# Substitutions in a minibinder against Fusibacter thioredoxin

The binder covers a patch of Fusibacter thioredoxin formed by a short helical stretch and its neighbouring loops, where positively charged side chains lie beside exposed hydrophobic ones.

Target sequence: MIELSKENFQEEVISKNGLVIVDFFGDGCEPCKALMPEFEAIASEFNGKAHFGKLNTTAERKLAISQRVLGIPTVVFYKDGQRIAECTKEAANRQVIVENILKHL

Starting binder, 79 residues: GNSKKQKKRAKEYLKEMKEEALKKAPEEDKENVEIVFDMFKEALKKPKIDKYTLEQARMMAKEYGLEKYVKIIEELMAQ

Structure prediction before any mutation:
């Protein structure tokens, strides 16, 4: 799983072929902390089938805004560089994330 | 209640806030200004305004020296 910033987002997400899933989180966000272990487990389960990244919205505020992140945690699904789905806050859970991955592989 | 009055006040100033932010923002930031004000507008429609959205709007207003609007947003956050 890759740490995303303004320096690698274009290469790792927008210009990346296939399915890329990004966990947008922030400092002091307890639901974000609870999600991260599940997101890492999912990333391991789909290794070689999809790409996984995380982005700290506290450190990369303008980048997160540019991706229309409206709350945290938010998981955004990109296919061939285009946003195709998202799940936010309580909808950002293992079941919803896995369902979206399987739907768009 | 007071939160309804403060929301109405924020809605009345929303267009003015956006226009002033667009004037001050560098060209590369103008799309983000549009996004933040869309988020803020949508957040004002909900009974409980998301803390993350309010913080993003406040930080943008502060970045561009829009202290009048910083105060309006902070009043909403104090709810």
């Amino acid at each position: 799983m890759i740490e995303l910033s303004k320096e690698n987002f274009q290469e790792e997400v927008i210009s990346k072929n296939g399915l890329v899933i990004v966990d947008f989180f922030g400092d002091g966000c307890e639901p974000c902390k609870a999600l991260m272990p599940e997101f890492e487990a999912i990333a391991s389960e789909f290794n070689g089938k999809a790409h996984f990244g995380k982005l700290n919205t506290t450190a990369e505020r303008k980048l997160a805004i540019s991706q229309r992140v409206l709350g945290i945690p938010t998981v955004v699904f990109y296919k061939d560089g285009q946003r195709i789905a998202e799940c936010t806050k309580e909808a950002a859970n293992r079941q919803v994330i896995v369902e979206n991955i399987l739907k768009h592989l | 209640g007071n939160s309804k009055k403060q929301k109405k006040r924020a809605k009345e100033y929303l267009k003015e806030m956006k226009e002033e932010a667009l004037k001050k923002a560098p060209e590369e930031d103008k799309e983000n200004v549009e996004i933040v004000f869309d988020m803020f507008k949508e957040a004002l429609k909900k009974p409980k305004i998301d803390k993350y959205t309010l913080e993003q709007a406040r930080m943008m207003a502060k970045e561009y020296g829009l202290e009048k609007y910083v105060k309006i947003i902070e009043e909403l956050m104090a709810q």

The target's helix presents Arg61, Lys62, Ile65 and Ser66, and its loops add Thr57, Arg68, Leu70, Gly71, Ile72 and Lys89. The binder meets them mainly with helices 2 and 3. All structures and binding changes here are computed predictions, not observations. Each trial makes substitutions in the parent, the best binder so far, and is judged against it.

## Trial 1: Met59Glu and Glu63Gln

On binder helix 3, Met59 rests against target Arg61, and Glu63 forms salt bridges with Arg61 and Lys62. Should Met59Glu and Glu63Gln be adopted, the target is predicted to be held far more weakly.

No reliable bound arrangement emerges. Neutral glutamine cannot form salt bridges, and moving the charge to position 59 apparently does not compensate. The parent stays.

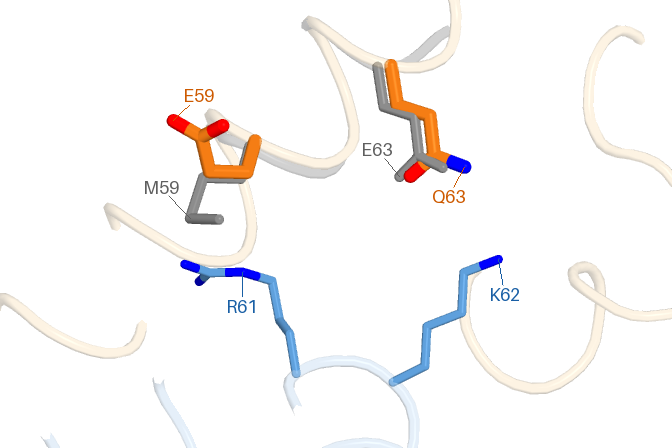
Glu63Gln and Met59Glu by target Arg61 and Lys62, with old side chains gray, new ones orange and target residues blue. Each close-up shows one of several predicted models, with close polar atoms joined by dashes; the text goes by what most predictions agree on, which may be fewer bonds.

## Trial 2: Lys7Val, Met39Lys and Met59Leu

Binder Met39 touches target Leu70, Met59 touches Arg61, and Lys7 has no steady partner. So changed, the binder is predicted to bind more readily, and becomes the parent.

Lys39 lies along target Arg68 and Leu70, while Leu59 keeps the Arg61 contact. Binder Gln56 gains a hydrogen bond to Arg61, and Thr53 loses one to Leu70's backbone. Lysine's hydrocarbon stem may suit this partly exposed site, but the credit cannot be divided.

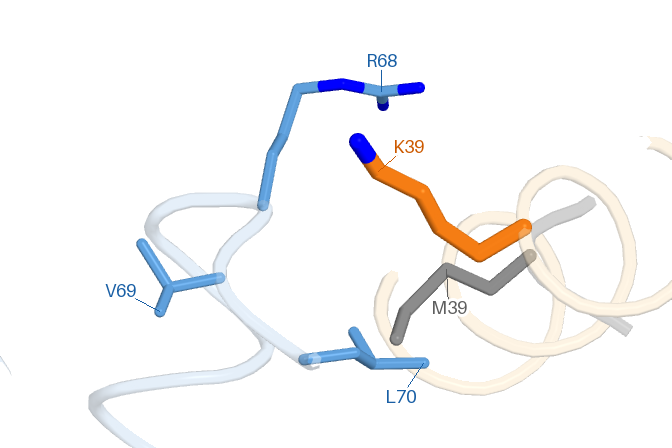
Met39Lys beside target Arg68, Val69 and Leu70.

## Trial 3: Lys39Arg, Gln56Met and Leu59Ala

Binder Lys39 contacts target Arg68 and Leu70, Gln56 hydrogen-bonds to Arg61 and touches Leu70, and Leu59 leans on Arg61. With these substitutions, predicted affinity falls.

Arg39 hydrogen-bonds to target Leu70's backbone but brings its positive charge near Lys89. Met56 cannot keep the Arg61 hydrogen bond. Repulsion and lost polar contact may both contribute, and the parent is retained.

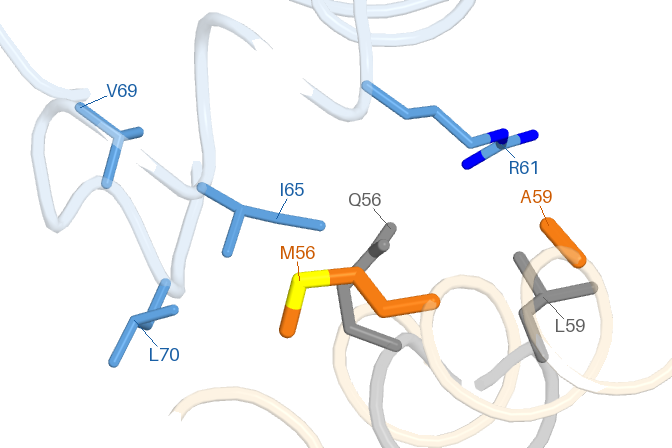
Gln56Met and Leu59Ala near target Arg61, Ile65 and Leu70.

## Trial 4: Asn32Leu and Lys39Glu

Binder Asn32 hydrogen-bonds to the backbone of target Lys62 and Ser66, while Lys39 lies against Arg68 and Leu70. If you make Asn32Leu and Lys39Glu, predicted binding goes down.

Leu32 fits against the target helix but has no side-chain hydrogen-bonding group. That loss probably outweighs the new salt bridge from Glu39 to target Arg68. Neither substitution is kept.

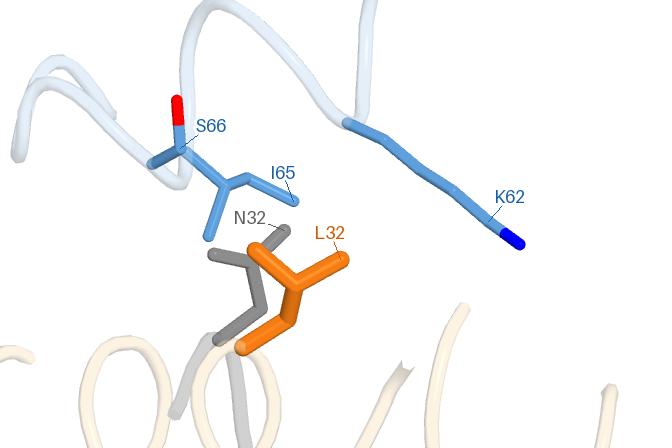
Asn32Leu against target Lys62, Ile65 and Ser66.

## Trial 5: Lys39Met, Tyr52Phe and Gln56Met

Binder Lys39 touches target Arg68 and Leu70, Tyr52 touches Ile72, and Gln56 hydrogen-bonds to Arg61. Should all three be replaced, the modelled hold on the target becomes much weaker.

Phe52 spreads across the target loop, but Met39 loses Arg68, Met56 loses the hydrogen bond, and binder Asn32 releases Ser66's backbone. Extra hydrophobic contact seems a poor exchange for these interactions. The parent stands.

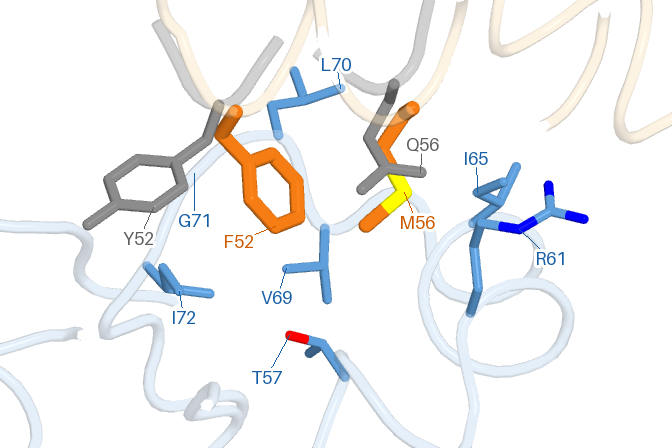
Tyr52Phe and Gln56Met near target Thr57, Arg61, Ile65 and Val69 through Ile72.

## Trial 6: Tyr13His, Tyr52Phe and Leu66Met

Binder Tyr52 touches target Ile72; Tyr13 and Leu66 make no lasting target contact. The substituted binder is expected to bind more readily, and takes over as parent.

Phe52 contacts target Cys29 and Ile72, and binder Asp38 gains a salt bridge to Arg68. Since Tyr52Phe also appears in trial 5, its accompanying substitutions evidently matter.

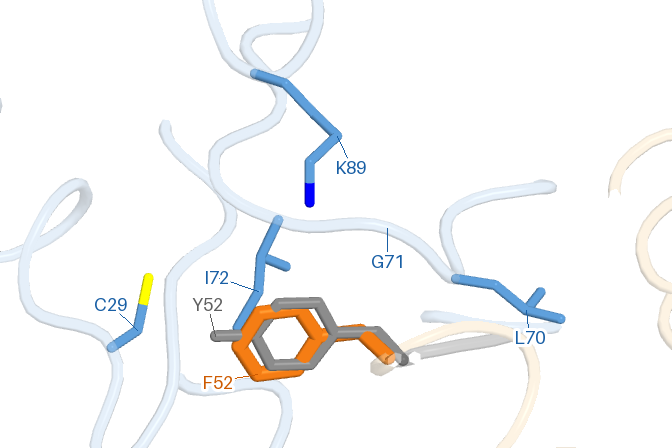
Tyr52Phe among target Cys29, Leu70, Gly71, Ile72 and Lys89.

## Trial 7: Ala43Ile and Thr53Val

Binder Thr53 sits against target Leu70, while Ala43 has no steady partner. With Ala43Ile and Thr53Val, computed affinity rises, and both are carried forward.

Val53 only grazes Leu70, but binder Phe52 now reaches target Leu70 and Gly71, although Asp38's salt bridge disappears. The more hydrophobic pair may settle helices 2 and 3 so that the ring sits better.

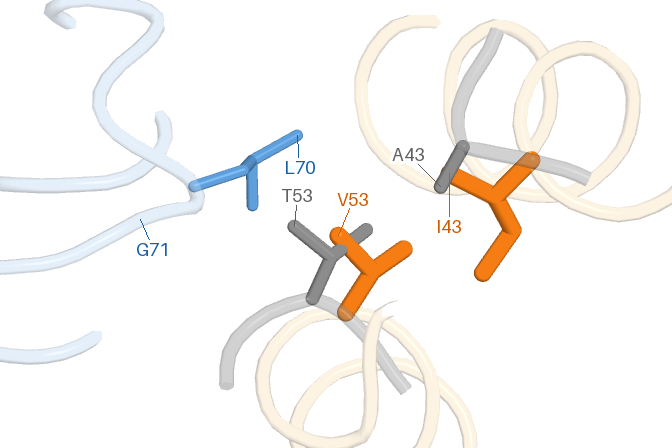
Thr53Val and Ala43Ile, with target Leu70 and Gly71.

## Trial 8: Lys39Trp and Phe52Tyr

Binder Lys39 touches target Leu70, and Phe52 covers Leu70, Gly71 and Ile72. If you make Lys39Trp and Phe52Tyr, predicted binding stays about level.

Both new residues keep the old partners, so the added bulk and hydroxyl seem to find nothing further to do. The parent is unchanged.

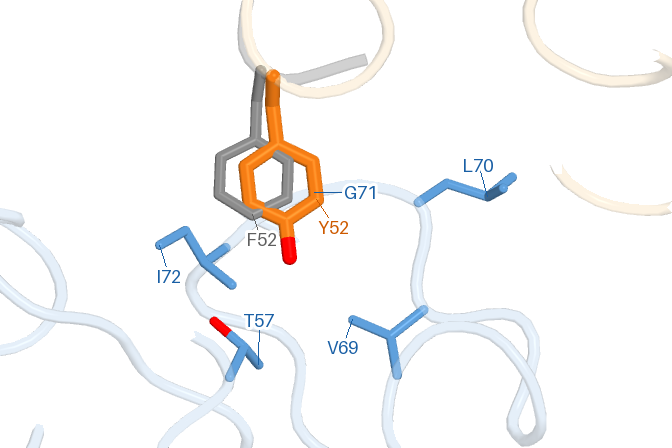
Phe52Tyr by target Thr57 and Val69 through Ile72.

## Trial 9: Ile35Leu and Lys39Leu

On binder helix 2, Ile35 meets target Ile65 and Arg68, and Lys39 meets Leu70. Should both become leucine, the target is expected to be held far more loosely.

The old partners remain and Leu35 adds Leu70, while binder Gln56 shifts from Leu70 to Ile65. These contacts do not explain so large a drop, though isoleucine's particular shape may matter. The pair is discarded.

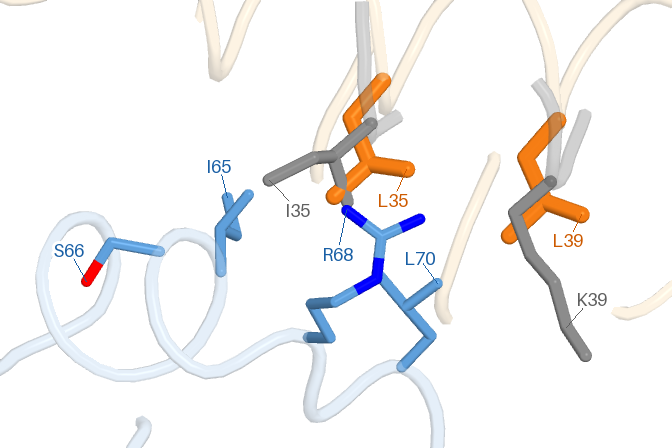
Ile35Leu and Lys39Leu beside target Ile65, Ser66, Arg68 and Leu70.

## Trial 10: Val53Ile, Gln56Asn and Met60Ser

Binder Gln56 spans target Arg61 and Leu70, while Val53 brushes Leu70 and Met60 brushes Arg61. With all three changed, the binder is predicted to bind far less readily.

The shorter Asn56 contacts target Leu70 and Gly71, which binder Phe52 gives up. Ser60 meets Ile65, Ile53 finds no partner, and binder Glu63 loses its Arg61 salt bridge. Helix 3 appears to sit less favorably, and the parent stays.

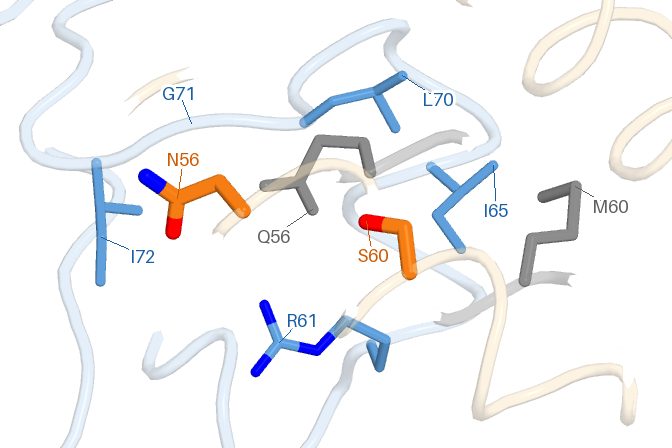
Gln56Asn and Met60Ser near target Arg61, Ile65 and Leu70 through Ile72, with the old binder overlaid on the new pose.

## Trial 11: Gln56Tyr, Leu59Tyr and Met60Trp

Binder Gln56 and Leu59 both lie against target Arg61, which Met60 only skims. With these aromatic substitutions, modelled affinity falls sharply.

The rings reach target Arg61, Lys62 and Ile65, but binder Asn32 loses its backbone hydrogen bonds. Their bulk probably displaces helix 2, and a new salt bridge from binder Glu31 to Arg68 does not compensate. None is kept.

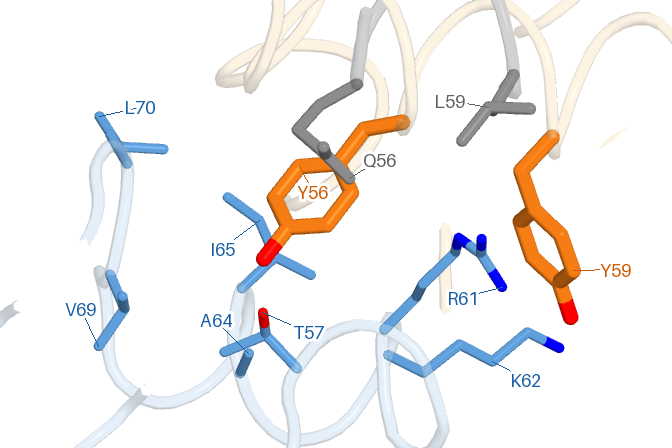
Gln56Tyr and Leu59Tyr near target Arg61, Lys62, Ile65 and Leu70.

## Trial 12: Glu16Asp and Phe52Tyr

Binder Phe52 covers target Leu70, Gly71 and Ile72; Glu16 has no steady target contact. If you make Glu16Asp and Phe52Tyr, predicted binding goes up, giving a new parent.

Tyr52 keeps those contacts and hydrogen-bonds to target Thr57, a bond absent in trial 8. The hydroxyl plausibly helps when positioned to reach this partner, though Asp16 may contribute indirectly.

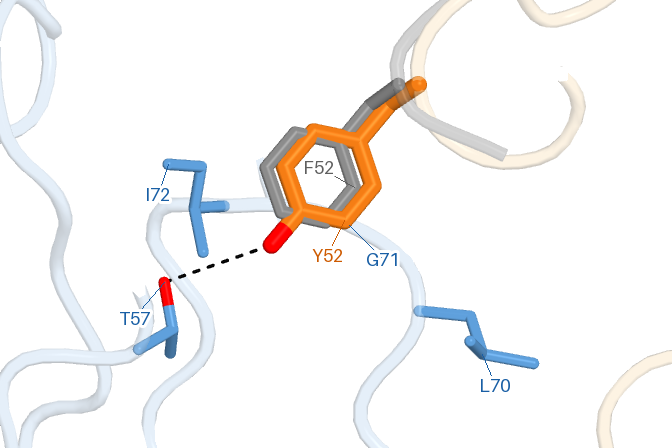
Phe52Tyr with target Thr57, Leu70, Gly71 and Ile72.

## Trial 13: Tyr52Ile and Leu59Ala

Binder Tyr52 links target Thr57 to the Leu70 loop, and Leu59 rests on Arg61. Should Tyr52Ile and Leu59Ala be adopted, the predicted grip is far weaker.

Ile52 reaches only target Gly71, and Ala59 scarcely meets Arg61. Both side chains seem too small to cover their sites, so the parent is retained.

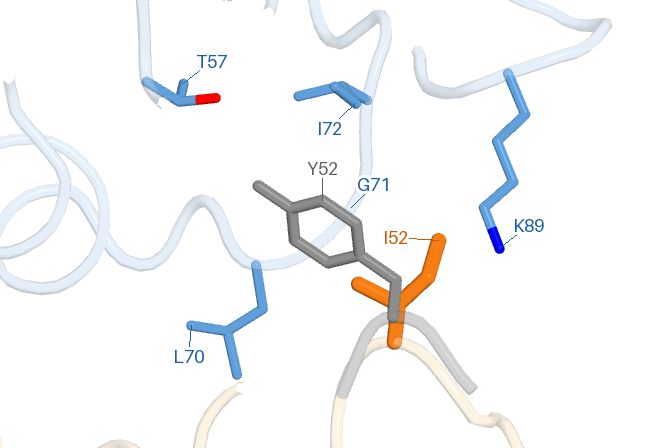
Tyr52Ile by target Thr57, Leu70, Gly71, Ile72 and Lys89.

## Trial 14: Asp29Pro, Asn32Leu and Ile35Ser

Binder Asp29 forms a salt bridge with target Lys62, Asn32 bonds to the backbone of Lys62 and Ser66, and Ile35 contacts Ile65, Ser66 and Arg68. So substituted, the binder is expected to bind much less readily.

The complex cannot be modelled with confidence. Helix 2 probably loses its footing when charge, hydrogen bonding and hydrophobic bulk go together, and proline may distort it. The parent stands.

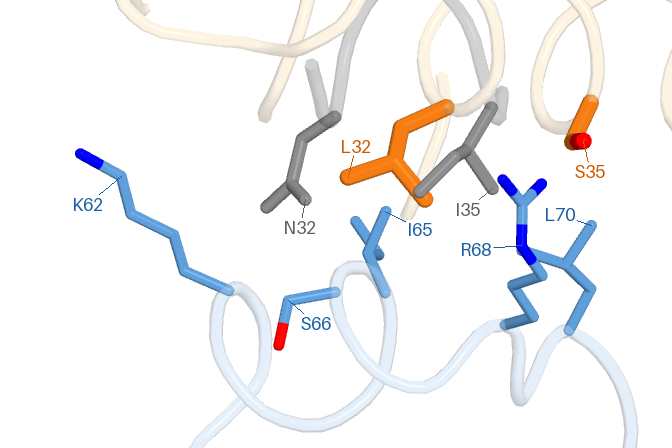
Asn32Leu and Ile35Ser near target Lys62, Ile65, Ser66 and Arg68.

## Trial 15: Leu44Lys and Tyr52Phe

Binder Leu44 has no lasting target contact, while Tyr52 hydrogen-bonds to target Thr57. With Leu44Lys and Tyr52Phe, computed affinity drops steeply.

Phe52 keeps the loop contacts but loses that bond. Since earlier parents tolerate phenylalanine, Lys44 may share the blame, perhaps by disturbing the binder's fold. Both are dropped.

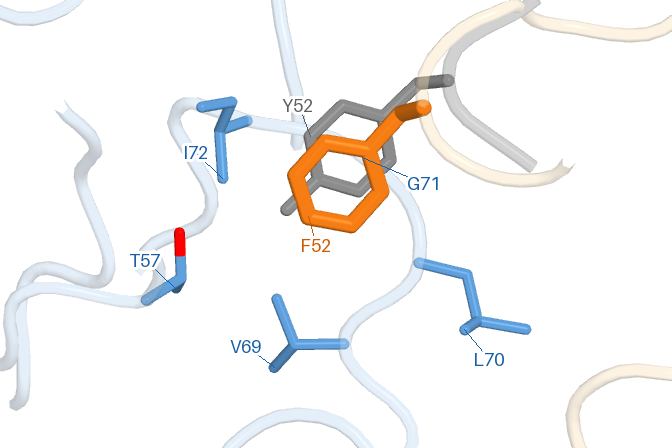
Tyr52Phe beside target Thr57 and Val69 through Ile72.

## Trial 16: Asn32Thr, Lys39Phe and Val53Met

Binder Asn32 bonds to the target backbone at Lys62 and Ser66, Lys39 touches Leu70, and Val53 grazes it. If you make these substitutions, predicted binding goes down a long way.

Phe39 and Met53 both contact target Leu70, but Thr32 touches only Ile65. Threonine is polar yet probably too short to reproduce asparagine's hydrogen bonds. The parent stays.

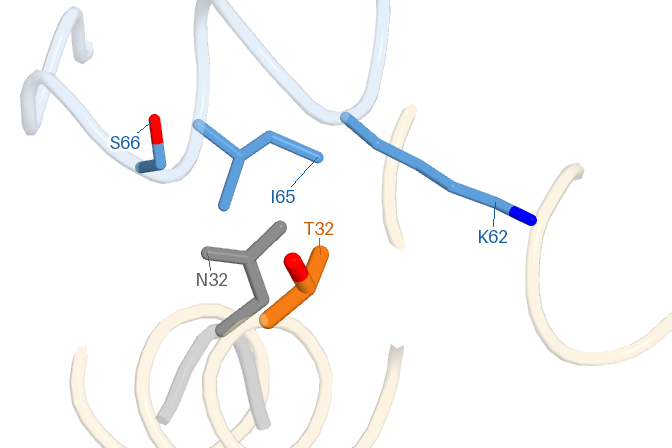
Asn32Thr by target Lys62, Ile65 and Ser66.

## Trial 17: Ile35Thr, Tyr52Phe and Leu59Ala

Binder Ile35 contacts target Ile65, Ser66 and Arg68, Tyr52 bonds to Thr57, and Leu59 touches Arg61. Should these substitutions be adopted, the target is predicted to be held much less tightly.

Thr35 retains only Ile65, Phe52 loses the hydrogen bond, and Ala59 offers Arg61 just a methyl group. The losses plausibly add up, and the parent is kept.

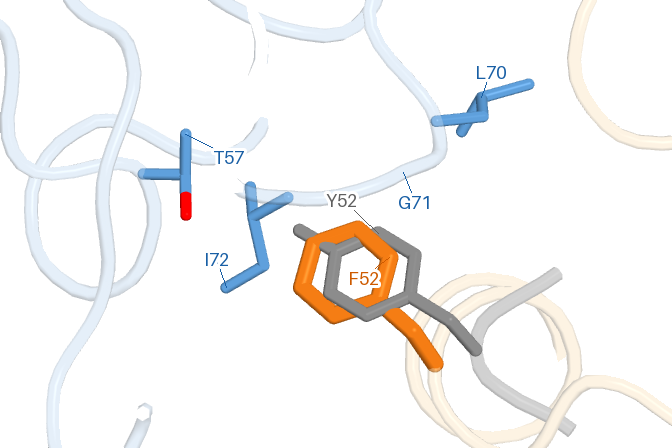
Tyr52Phe near target Thr57, Leu70, Gly71 and Ile72.

## The final design

The best design comes from trial 12. It carries Lys7Val, Tyr13His, Glu16Asp, Met39Lys, Ala43Ile, Thr53Val, Met59Leu and Leu66Met, with Tyr52 restored. Its interface is modelled with confidence, and it is predicted to bind far better than the starting design.

Final sequence: GNSKKQVKRAKEHLKDMKEEALKKAPEEDKENVEIVFDKFKEILKKPKIDKYVLEQARLMAKEYGMEKYVKIIEELMAQ

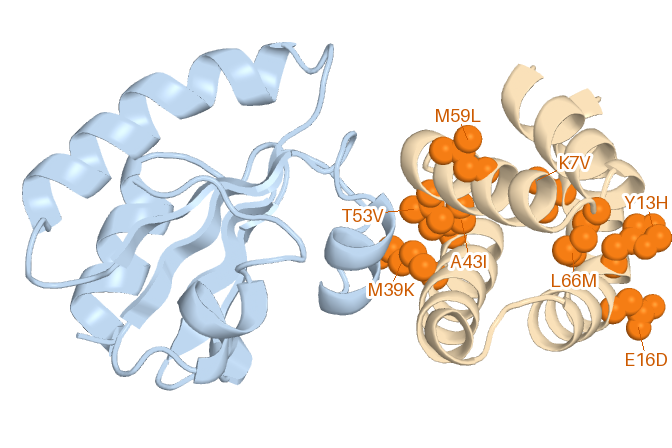
The final complex, with the target pale blue, the binder pale orange and side chains that differ from the start as orange spheres.

## What this target wants

The predictions favor acidic binder residues facing the target's positive charges: Asp29 at Lys62, Glu63 at Arg61 and Lys62, and Asp50 at Lys89. On binder helix 2, they favor Asn32 for hydrogen bonds to the target backbone, Ile35 and Val36 against Ile65, and a long side chain such as Lys39 beside Leu70.

On helix 3, they favor an aromatic residue at position 52 over the target's Leu70 to Ile72 loop, ideally a tyrosine that reaches Thr57. Binder Gln56 and Leu59 supply moderately sized side chains against target Arg61.

The predictions disfavor designs that replace binder Asn32, Ile35 or Gln56, neutralize Glu63, shrink positions 52 or 59, put a charge at 44, or crowd helix 3 with large rings. Every trial combines substitutions, so these preferences for individual positions remain inferences.